The target is the glycine cleavage system H protein of Burkholderia cenocepacia, a small lipoyl carrier. The site lies mostly on strands and the loops beside them, where acidic side chains surround a hydrophobic patch and a stretch of exposed backbone.

Target sequence: MSNVPADLKYTDEHEWIRTEADGTLTVGITDHAQSTLGDIVFLELPEVGKSVNAGDAVGVVESVKAASDIYSPVSGEVVAVNEAATDAPEEVNGDAYGVWLFKIKLAAGASTDKLIDADAYSKLID

The starting binder is an antibody Fv: VH: QVQLVQSGAEVKKPGASVKVSCKASGYTFTRVAFHWVRQAPGQGLEWVGWIYFGNGETFYAQKFRGRVTMTRDTSISTAYMELSRLRSDDTAVYYCARNAPGLYVHVFHYWGRGTLVTVSS VL: QAVLTQPPSVSGAPGQRVTISCTGSSSLSGRGNKVHWYQQLPGTAPKLLIYGNDKRASGVPDRFSGSKSGTSASLAITGLQAEDEADYYCQSYDNSLTVLVFGGGTQLTVL

The two are predicted to dock like this:
């Protein structure tokens, strides 16, 4: 049903995570999440420089029929946000894995234990 | 500057139907929701439902399901609410309200002035 | 059954601070549920004051502020003025029921 790229990590709250070459984590919402929401009309993203903990609600995604928090997958510092996505949130519907939302620099010693692979995520959304 | 211009007051008998219009003046965004909210005399605000201007999808409060129909015409930037089988307790001011594009969807940034619907024998 | 409970009335003297509570059972405890506040002057349509729990709408003085914690939200008005005498409504979206809910309204009297 939903596309689940094998080379990403996921959360059980429908975030995807890509580890970049410099070690920063790029975060977005999955194709399953955007499909369930329908037309996305509003995104609220965290401020650059904010320190967050894993599981914190750091943003909001809204469609007409649903509103959902976006959670940080890890503890760290927000180092970038995709302002183009907030200007045109419907772009997420067209390409959930290409339209990233924010980037985090992992805190020293922070755990990634809650991240799951594509097979585990595929079973979660069946 | 967005203004929501509503149709004029209506007087109806029980059992009739009423159709209220709400036209957005000036610039029109299709990625917005139009809400209808009513207020009976001396009472609080009561949400009736929404229509998404982009695709016409609707959702109605349970109290009104089966009696309300919301439609829109994107070519004239107008939303409509029709309420059928009117009762005296449907007497109220009916407001249309809309979110601002680029902000929270379920927030009423803009309000019409209201349309008084009076249901009496 | 989504319900937002407000006190039916509050009062304060000019210059004072008042707060108006908005308590939801399940409708405010859900993730993503934001609280918004409207002012309604007599004979007029409601006007947005606060959205997203704590953000002021354009043109709203900074003496109006909002907050939310758990199942409770609050509108605070400092430096109370005669023109603040109005009805105030909280509103939220219940994501689990897919409905919008208004509180019953609070009549603010400035003495």

Every structure and outcome here comes from calculation, and none from experiment. Numbering runs sequentially along each chain. Binder residues carry HC or LC, for heavy or light chain, and residues without a prefix belong to the target.

At the start, the HC CDR3 loop lies across Val41, Phe42 and Glu62, while HC Trp50 and HC Tyr52 flank Val64. The LC follows the target from Lys65 to Asp69, and basic residues from both chains reach the surrounding glutamates. Each round is compared with the reference, the best design so far.

Round 1 makes the swap LC K55R, at a CDR2 lysine that forms a salt bridge with Glu44. Predicted binding is about the same, and the reference stands. Arginine makes the same bridge, so either positive side chain seems to serve.

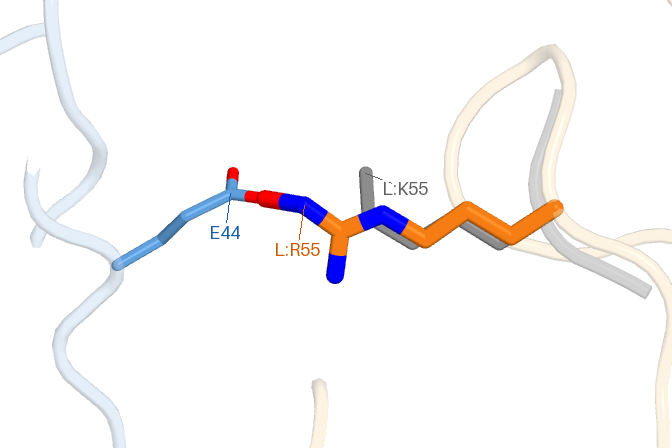
LC K55R beside Glu44, with the old side chain in gray, the new one in orange and the target in blue. The close-ups each come from a single predicted structure, whose polar contacts are dashed; the text goes by what most predictions agree on, which may be fewer bonds.

Round 2 tries HC V105P. This CDR3 valine rests against Val41 and Val64, and its backbone hydrogen bonds to Glu62. The calculation disfavors the swap, and it is dropped. No reliable pose emerges, but proline lacks an amide hydrogen, so losing the bond to Glu62 is a plausible cost.

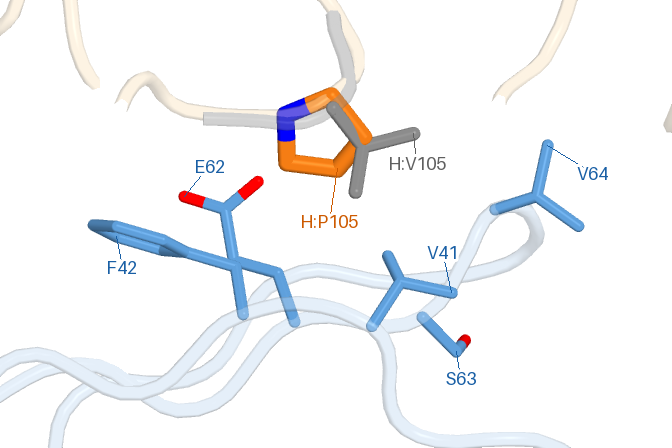
HC V105P with Val41, Glu62 and Val64.

In round 3, HC Y104S replaces a CDR3 tyrosine that covers Phe42, Val60 and Glu62 and hydrogen bonds to Glu44. The prediction is essentially unchanged, so tyrosine stays. Serine still touches Phe42 and finds a hydrogen bond to Glu62, which may make up for the missing ring.

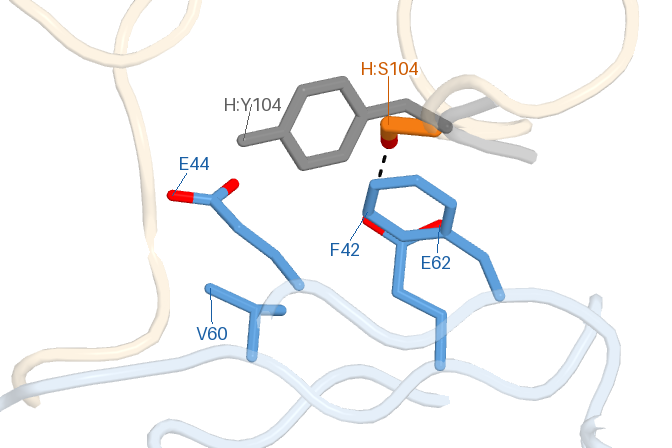
HC Y104S with Phe42, Glu44, Val60 and Glu62.

Round 4 tests LC Y93F, in CDR3. The tyrosine lies against Lys65 and Ala66 and hydrogen bonds to the Lys65 backbone. Predicted binding is stronger, and this becomes the reference. Phenylalanine keeps the packing without the bond, and LC Thr98 now meets Lys65. Probably the ring does the useful work, and the hydroxyl does not repay the cost of shedding its water.

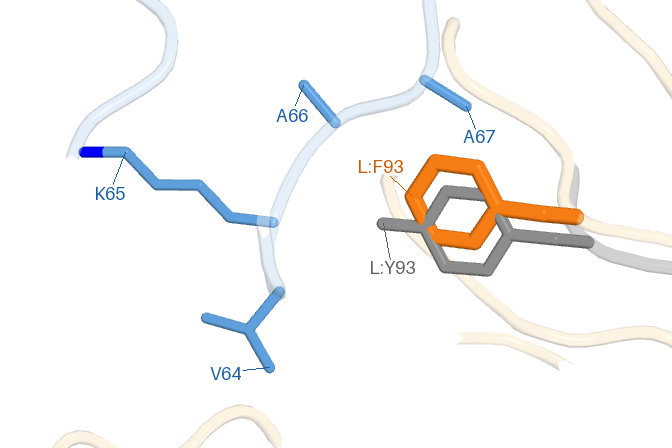
LC Y93F beside Lys65 and Ala66.

Round 5 combines HC L103K with HC V105P. The leucine only grazes Phe42, while the valine in this reference contacts Val41, Ser63 and Val64 and bonds to Glu62. The result is a predicted loss, and neither swap is kept. Lysine stays peripheral. Proline fits against Val41, Glu62 and Val64 without the backbone bond, and HC His106 loses its bond to Ser63, suggesting a looser hold by the loop.

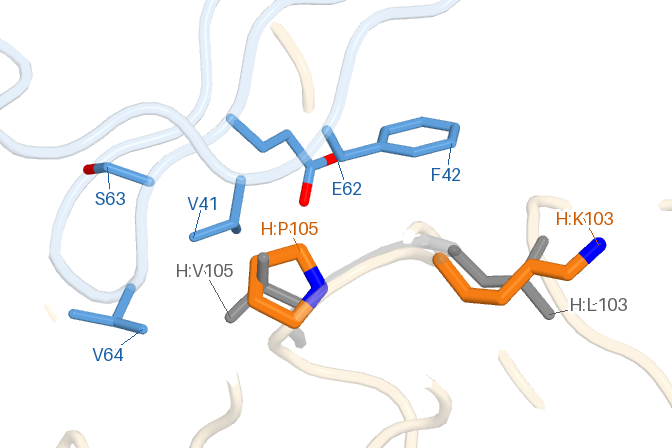
HC L103K and HC V105P near Val41, Phe42 and Glu62.

Round 6 pairs HC V105P, at that same valine, with LC G32S, at a CDR1 glycine whose backbone bonds to Asp69. Predicted binding holds level, leaving the reference in place. Proline again gives up the Glu62 bond. Serine keeps the glycine's bond, nestles against Val60 and Ala67, and adds hydrogen bonds to Asp69 and the Ala67 backbone, so the effects may cancel.

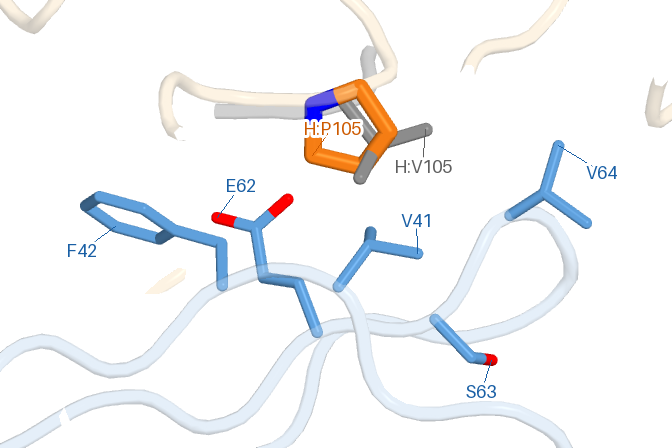
HC V105P with Val41, Glu62, Ser63 and Val64.

Round 7 brings together HC Y104K, LC K55T and LC N95H. The tyrosine touches Phe42 and Glu62, both it and the lysine engage Glu44, and the asparagine bonds to the Ala67 backbone. Predicted binding is far weaker, and the set is discarded. With no trustworthy pose, the cause cannot be assigned, though changing both of those Glu44 partners while disturbing a backbone bond may remove too much at once.

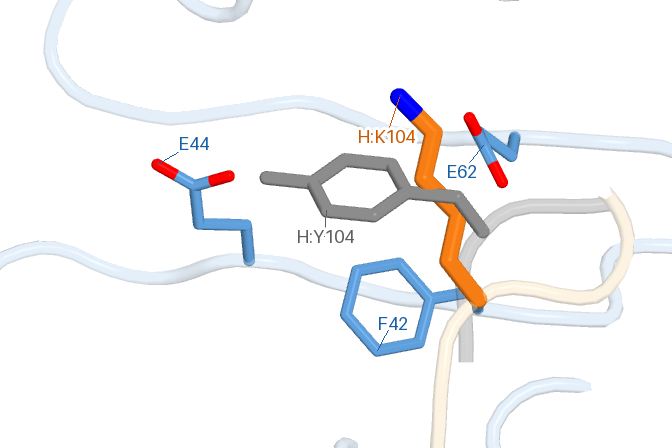
HC Y104K with Phe42, Glu44 and Glu62.

In round 8, HC V105N and LC F93V change the valine over Val41 and Val64 and the ring against Lys65 and Ala66. The calculation strongly disfavors the pair, and the reference stays. The pose is again too uncertain to read. A polar amide on a hydrophobic patch could be costly, as could shrinking the ring to a valine.

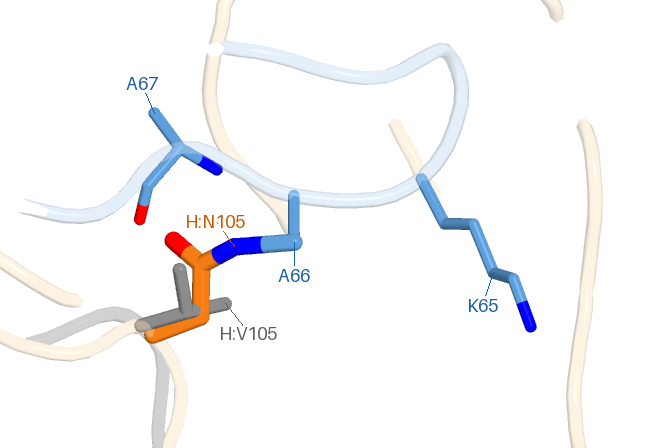
HC V105N, with the old binder laid onto the new pose and Lys65, Ala66 and Ala67 drawn.

Round 9 makes the single swap HC R31V. This CDR1 arginine forms salt bridges with Asp39 and Glu90, bonds to the Ile40 backbone and leans on Val41. Predicted binding weakens, so arginine is retained. Valine merely brushes Val41, and HC Tyr52 lets go of Asp39 and Val41. This acidic edge appears to need a side chain with reach and positive charge.

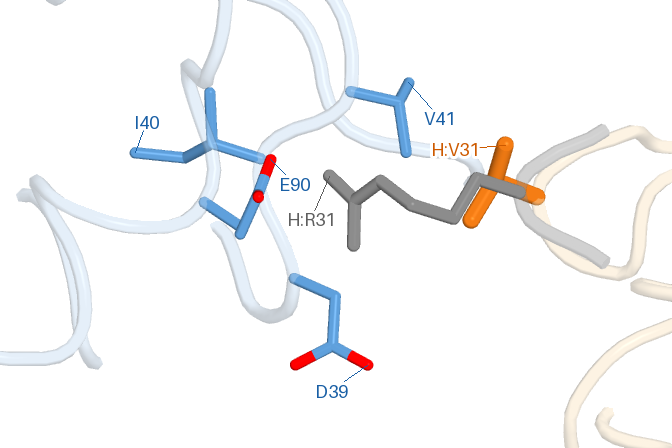
HC R31V with Asp39, Ile40, Val41 and Glu90.

Round 10 tries HC W50L, HC H106Y and LC K34R. The tryptophan covers Val64 and Lys65, the histidine bonds to the backbone of Ser63 and Val64, and the lysine scarcely reaches Val60. There is no clear predicted change, and nothing carries forward. Tyrosine extends the backbone bonding through Ala66 and arginine pairs with Asp69, but leucine holds only Val64 and HC Tyr52 loses Asp39. The gains and losses may balance.

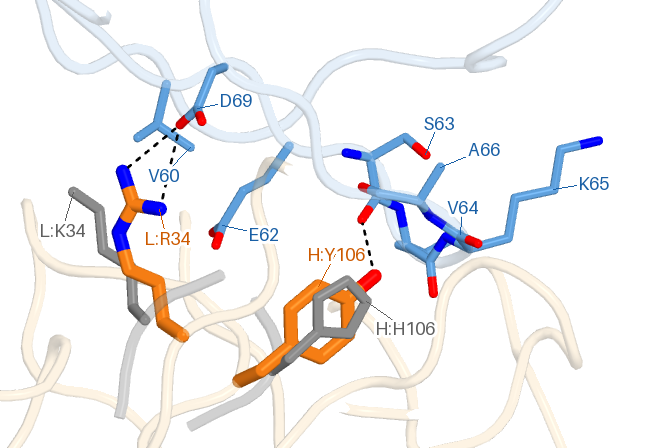
HC H106Y and LC K34R with Ser63, Val64, Ala66 and Asp69.

Round 11 puts HC G102W and HC V105H into CDR3, replacing a glycine at the fringe of Phe42 and the valine on Val41, Ser63 and Val64. This gives a predicted loss and is set aside. Tryptophan finds little to touch. Histidine keeps the Glu62 backbone bond but leaves Ser63 and Val64, while HC Trp50 and HC Tyr52 lose contacts, so the extra bulk may fit poorly.

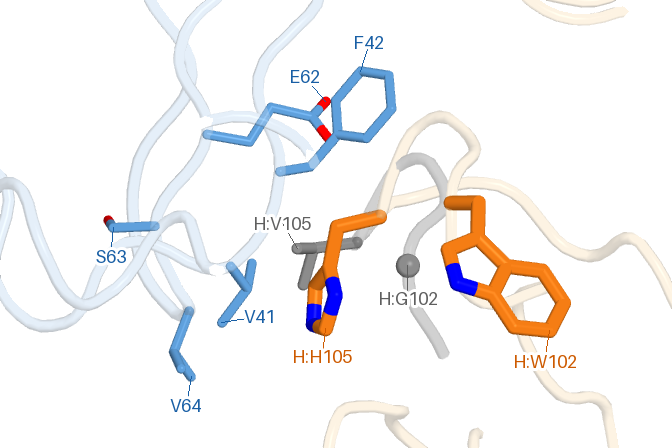
HC G102W and HC V105H near Val41, Phe42 and Glu62.

Round 12 applies HC V105P alone to the LC Phe93 reference, removing the valine that bonds to Glu62. Predicted binding is weaker, and valine remains. Proline touches Val41 and Glu62, but the backbone bond goes, along with those from HC Tyr104 to Glu44 and HC His106 to Ser63. Round 6 differs only by LC G32S, which implies that the serine offsets this cost.

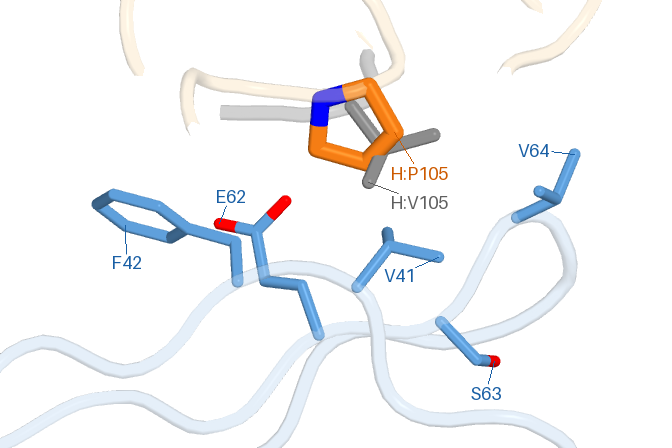
HC V105P among Val41, Phe42, Glu62 and Ser63.

Round 13 combines HC G54Y, HC G102K and HC V105P. The first glycine, in CDR2, has no steady contact, the second skims Phe42, and the valine sits on Val41, Ser63 and Val64. The calculation favors the set, and all three swaps enter the reference. Lysine bonds to the Asp87 backbone, tyrosine just reaches Asp39, and proline rests on Val41 and Glu62. Since proline alone is disfavored, its partners presumably compensate, perhaps by changing loop shape, but these sparse contacts do not explain the gain.

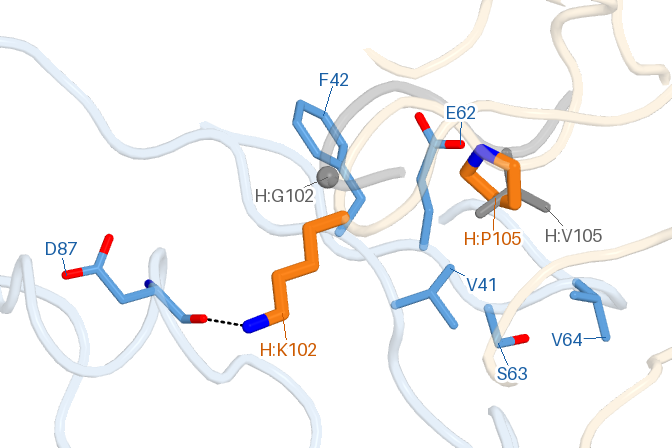
HC G102K and HC V105P with Val41, Glu62 and Asp87.

Round 14 tests HC H106F with LC G32S, changing the histidine bonded to the Ser63 and Val64 backbone and the glycine bonded to Asp69. The prediction hardly moves, and neither is adopted. Phenylalanine lies along Val64, Lys65 and Ala66, but its ring cannot make those bonds. Serine adds packing and another hydrogen bond at Asp69, possibly masking a cost of removing histidine.

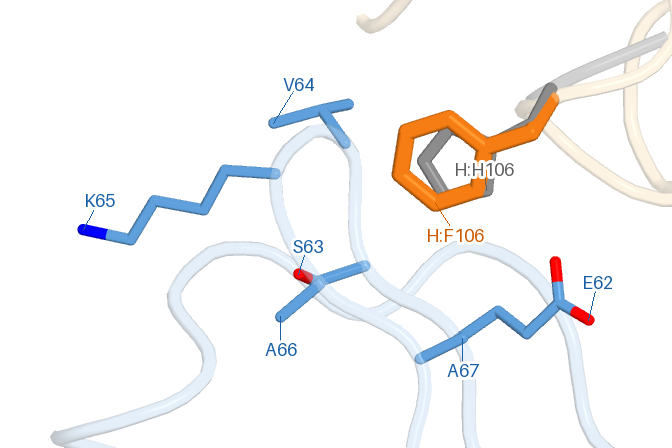
HC H106F beside Ser63, Val64, Lys65 and Ala66.

In round 15 the swaps are HC W50I, HC Y52M and HC K102N. The two aromatics flank Val64, the tyrosine also bonds to Asp39, and the lysine reaches Asp87. Predicted binding is comparable, so the reference holds. The pose shifts and those polar contacts disappear, yet isoleucine and methionine still touch Val64, joined by HC Phe59. Hydrophobic cover may matter more here than the particular rings.

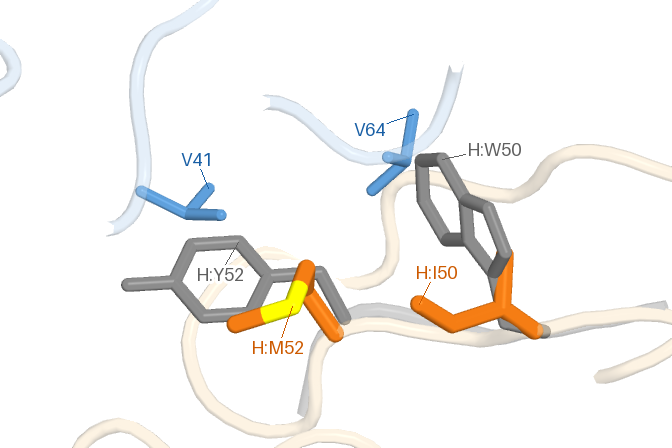
HC W50I and HC Y52M near Val41 and Val64, with the old binder laid onto the new pose.

Round 16 moves a charge along the loop with HC K102G and HC L103K. The old lysine bonds to Asp87, and the leucine lightly touches Val41 and Phe42. The calculation has no real preference, and the reference is kept. Both new residues make only glancing contact, so the Asp87 bond looks dispensable, although LC Arg31 also regains Glu13 and Tyr71.

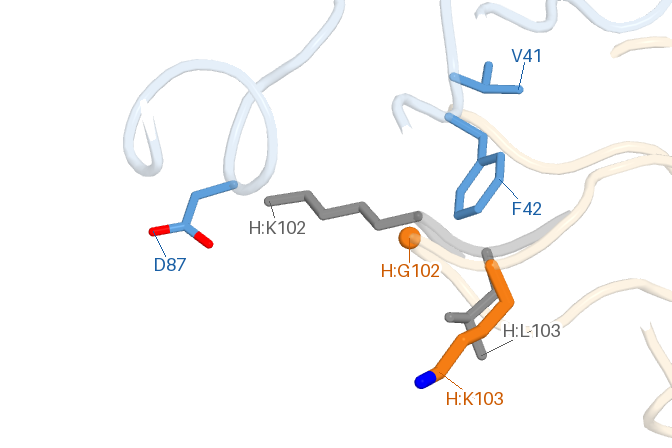
HC K102G and HC L103K with Val41, Phe42 and Asp87.

Round 17 reverses the charge of that same Asp87 partner with HC K102E. Predicted binding stays much the same, and lysine is retained. Glutamate loses the bond and only skirts Phe42. Such tolerance on an acidic target argues that the lysine's charge does not account for the gain in round 13.

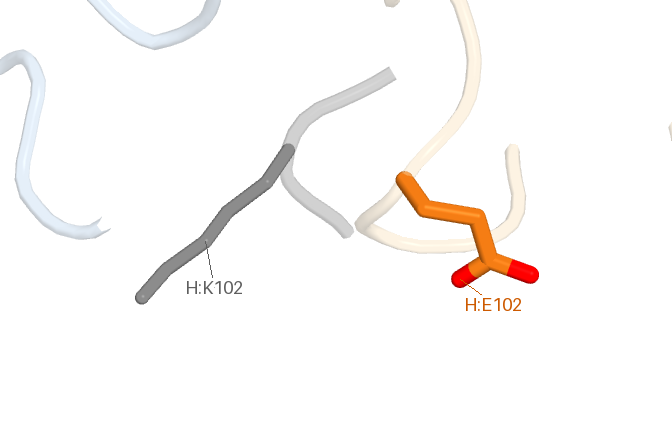
HC K102E, with the old binder laid onto the new pose and no target residue close enough to draw.

Round 18 tries HC Y104L and LC R31T. Here the tyrosine rests on Phe42, while the arginine bridges to Glu44, touches Ala57 and bonds through its backbone to Asp69. The predicted effect is neutral, and the pair is not kept. Leucine preserves the Phe42 contact, and threonine meets Val60 while keeping the Asp69 bond. The lost salt bridge seems replaceable.

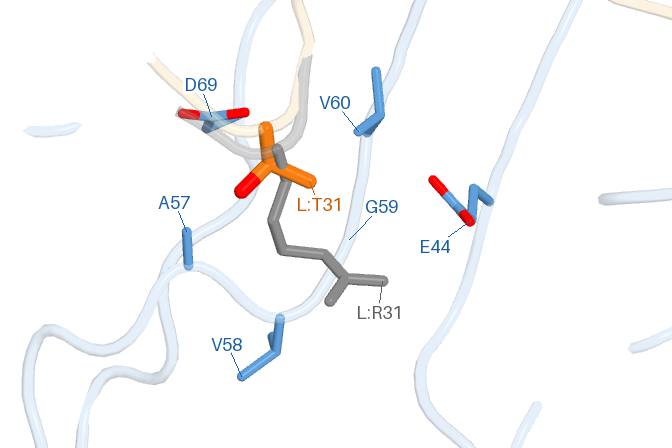
LC R31T with Glu44, Ala57, Val60 and Asp69.

Round 19 joins HC Y104S and LC G32S, replacing the tyrosine on Phe42 and the glycine bonded to Asp69. The result is a large predicted gain, and both are kept. HC Ser104 holds Phe42 and hydrogen bonds to Glu62, which HC His106 now also lies against. LC Ser32 fills space by Val60, Ala67 and Ser68 and bonds to Asp69 through both backbone and side chain. Each swap has appeared in neutral rounds, so they may cooperate, perhaps with the smaller HC residue letting the LC loop settle closer. Neither is tested alone on this reference.

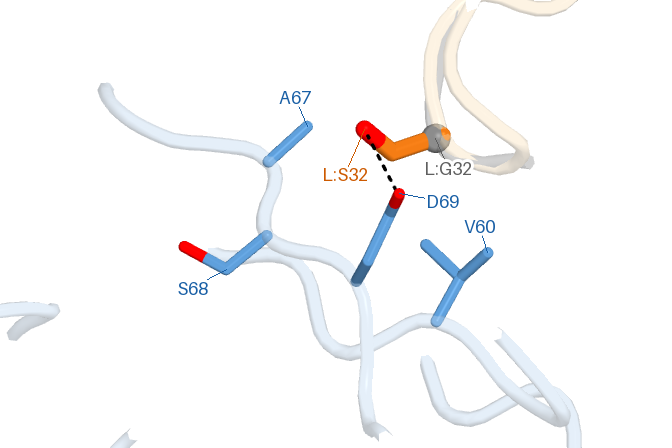
LC G32S with Val60, Ala67, Ser68 and Asp69.

This is the best design overall, with predicted binding far stronger than the start and a confidently modelled interface. It carries HC G54Y, HC G102K, HC Y104S, HC V105P, LC G32S and LC Y93F.

Final sequence: VH: QVQLVQSGAEVKKPGASVKVSCKASGYTFTRVAFHWVRQAPGQGLEWVGWIYFYNGETFYAQKFRGRVTMTRDTSISTAYMELSRLRSDDTAVYYCARNAPKLSPHVFHYWGRGTLVTVSS VL: QAVLTQPPSVSGAPGQRVTISCTGSSSLSGRSNKVHWYQQLPGTAPKLLIYGNDKRASGVPDRFSGSKSGTSASLAITGLQAEDEADYYCQSFDNSLTVLVFGGGTQLTVL

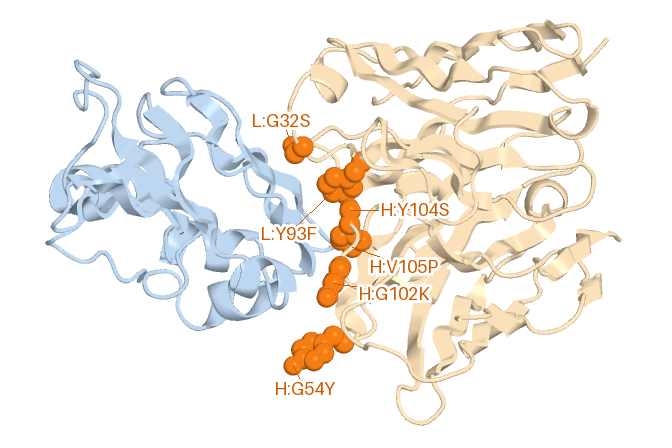
The final complex, with the target in pale blue, the binder in pale orange and side chains that differ from the start as orange spheres.

For this target, the predictions favor hydrophobic cover over Val41 and Val64, supplied by HC positions 50, 52 and 105, and a plain aromatic ring at LC 93 against Lys65 and Ala66. Beside these they favor small hydrogen bonding side chains, with serines together at HC 104 and LC 32 facing Glu62 and Asp69. HC His106 and LC Asn95 satisfy exposed target backbone, though neither is varied alone. The clearest call for charge is at HC 31, where a long, basic side chain spans Asp39 and Glu90, whereas HC 102 accepts either charge.

The predictions argue against trading that arginine for a short hydrophobic residue, and against combinations that strip the Glu44 partners along with LC Asn95 or shrink the LC 93 ring while making HC 105 polar. HC 105 appears best kept compact and nonpolar, with proline disfavored alone and favored only alongside other changes.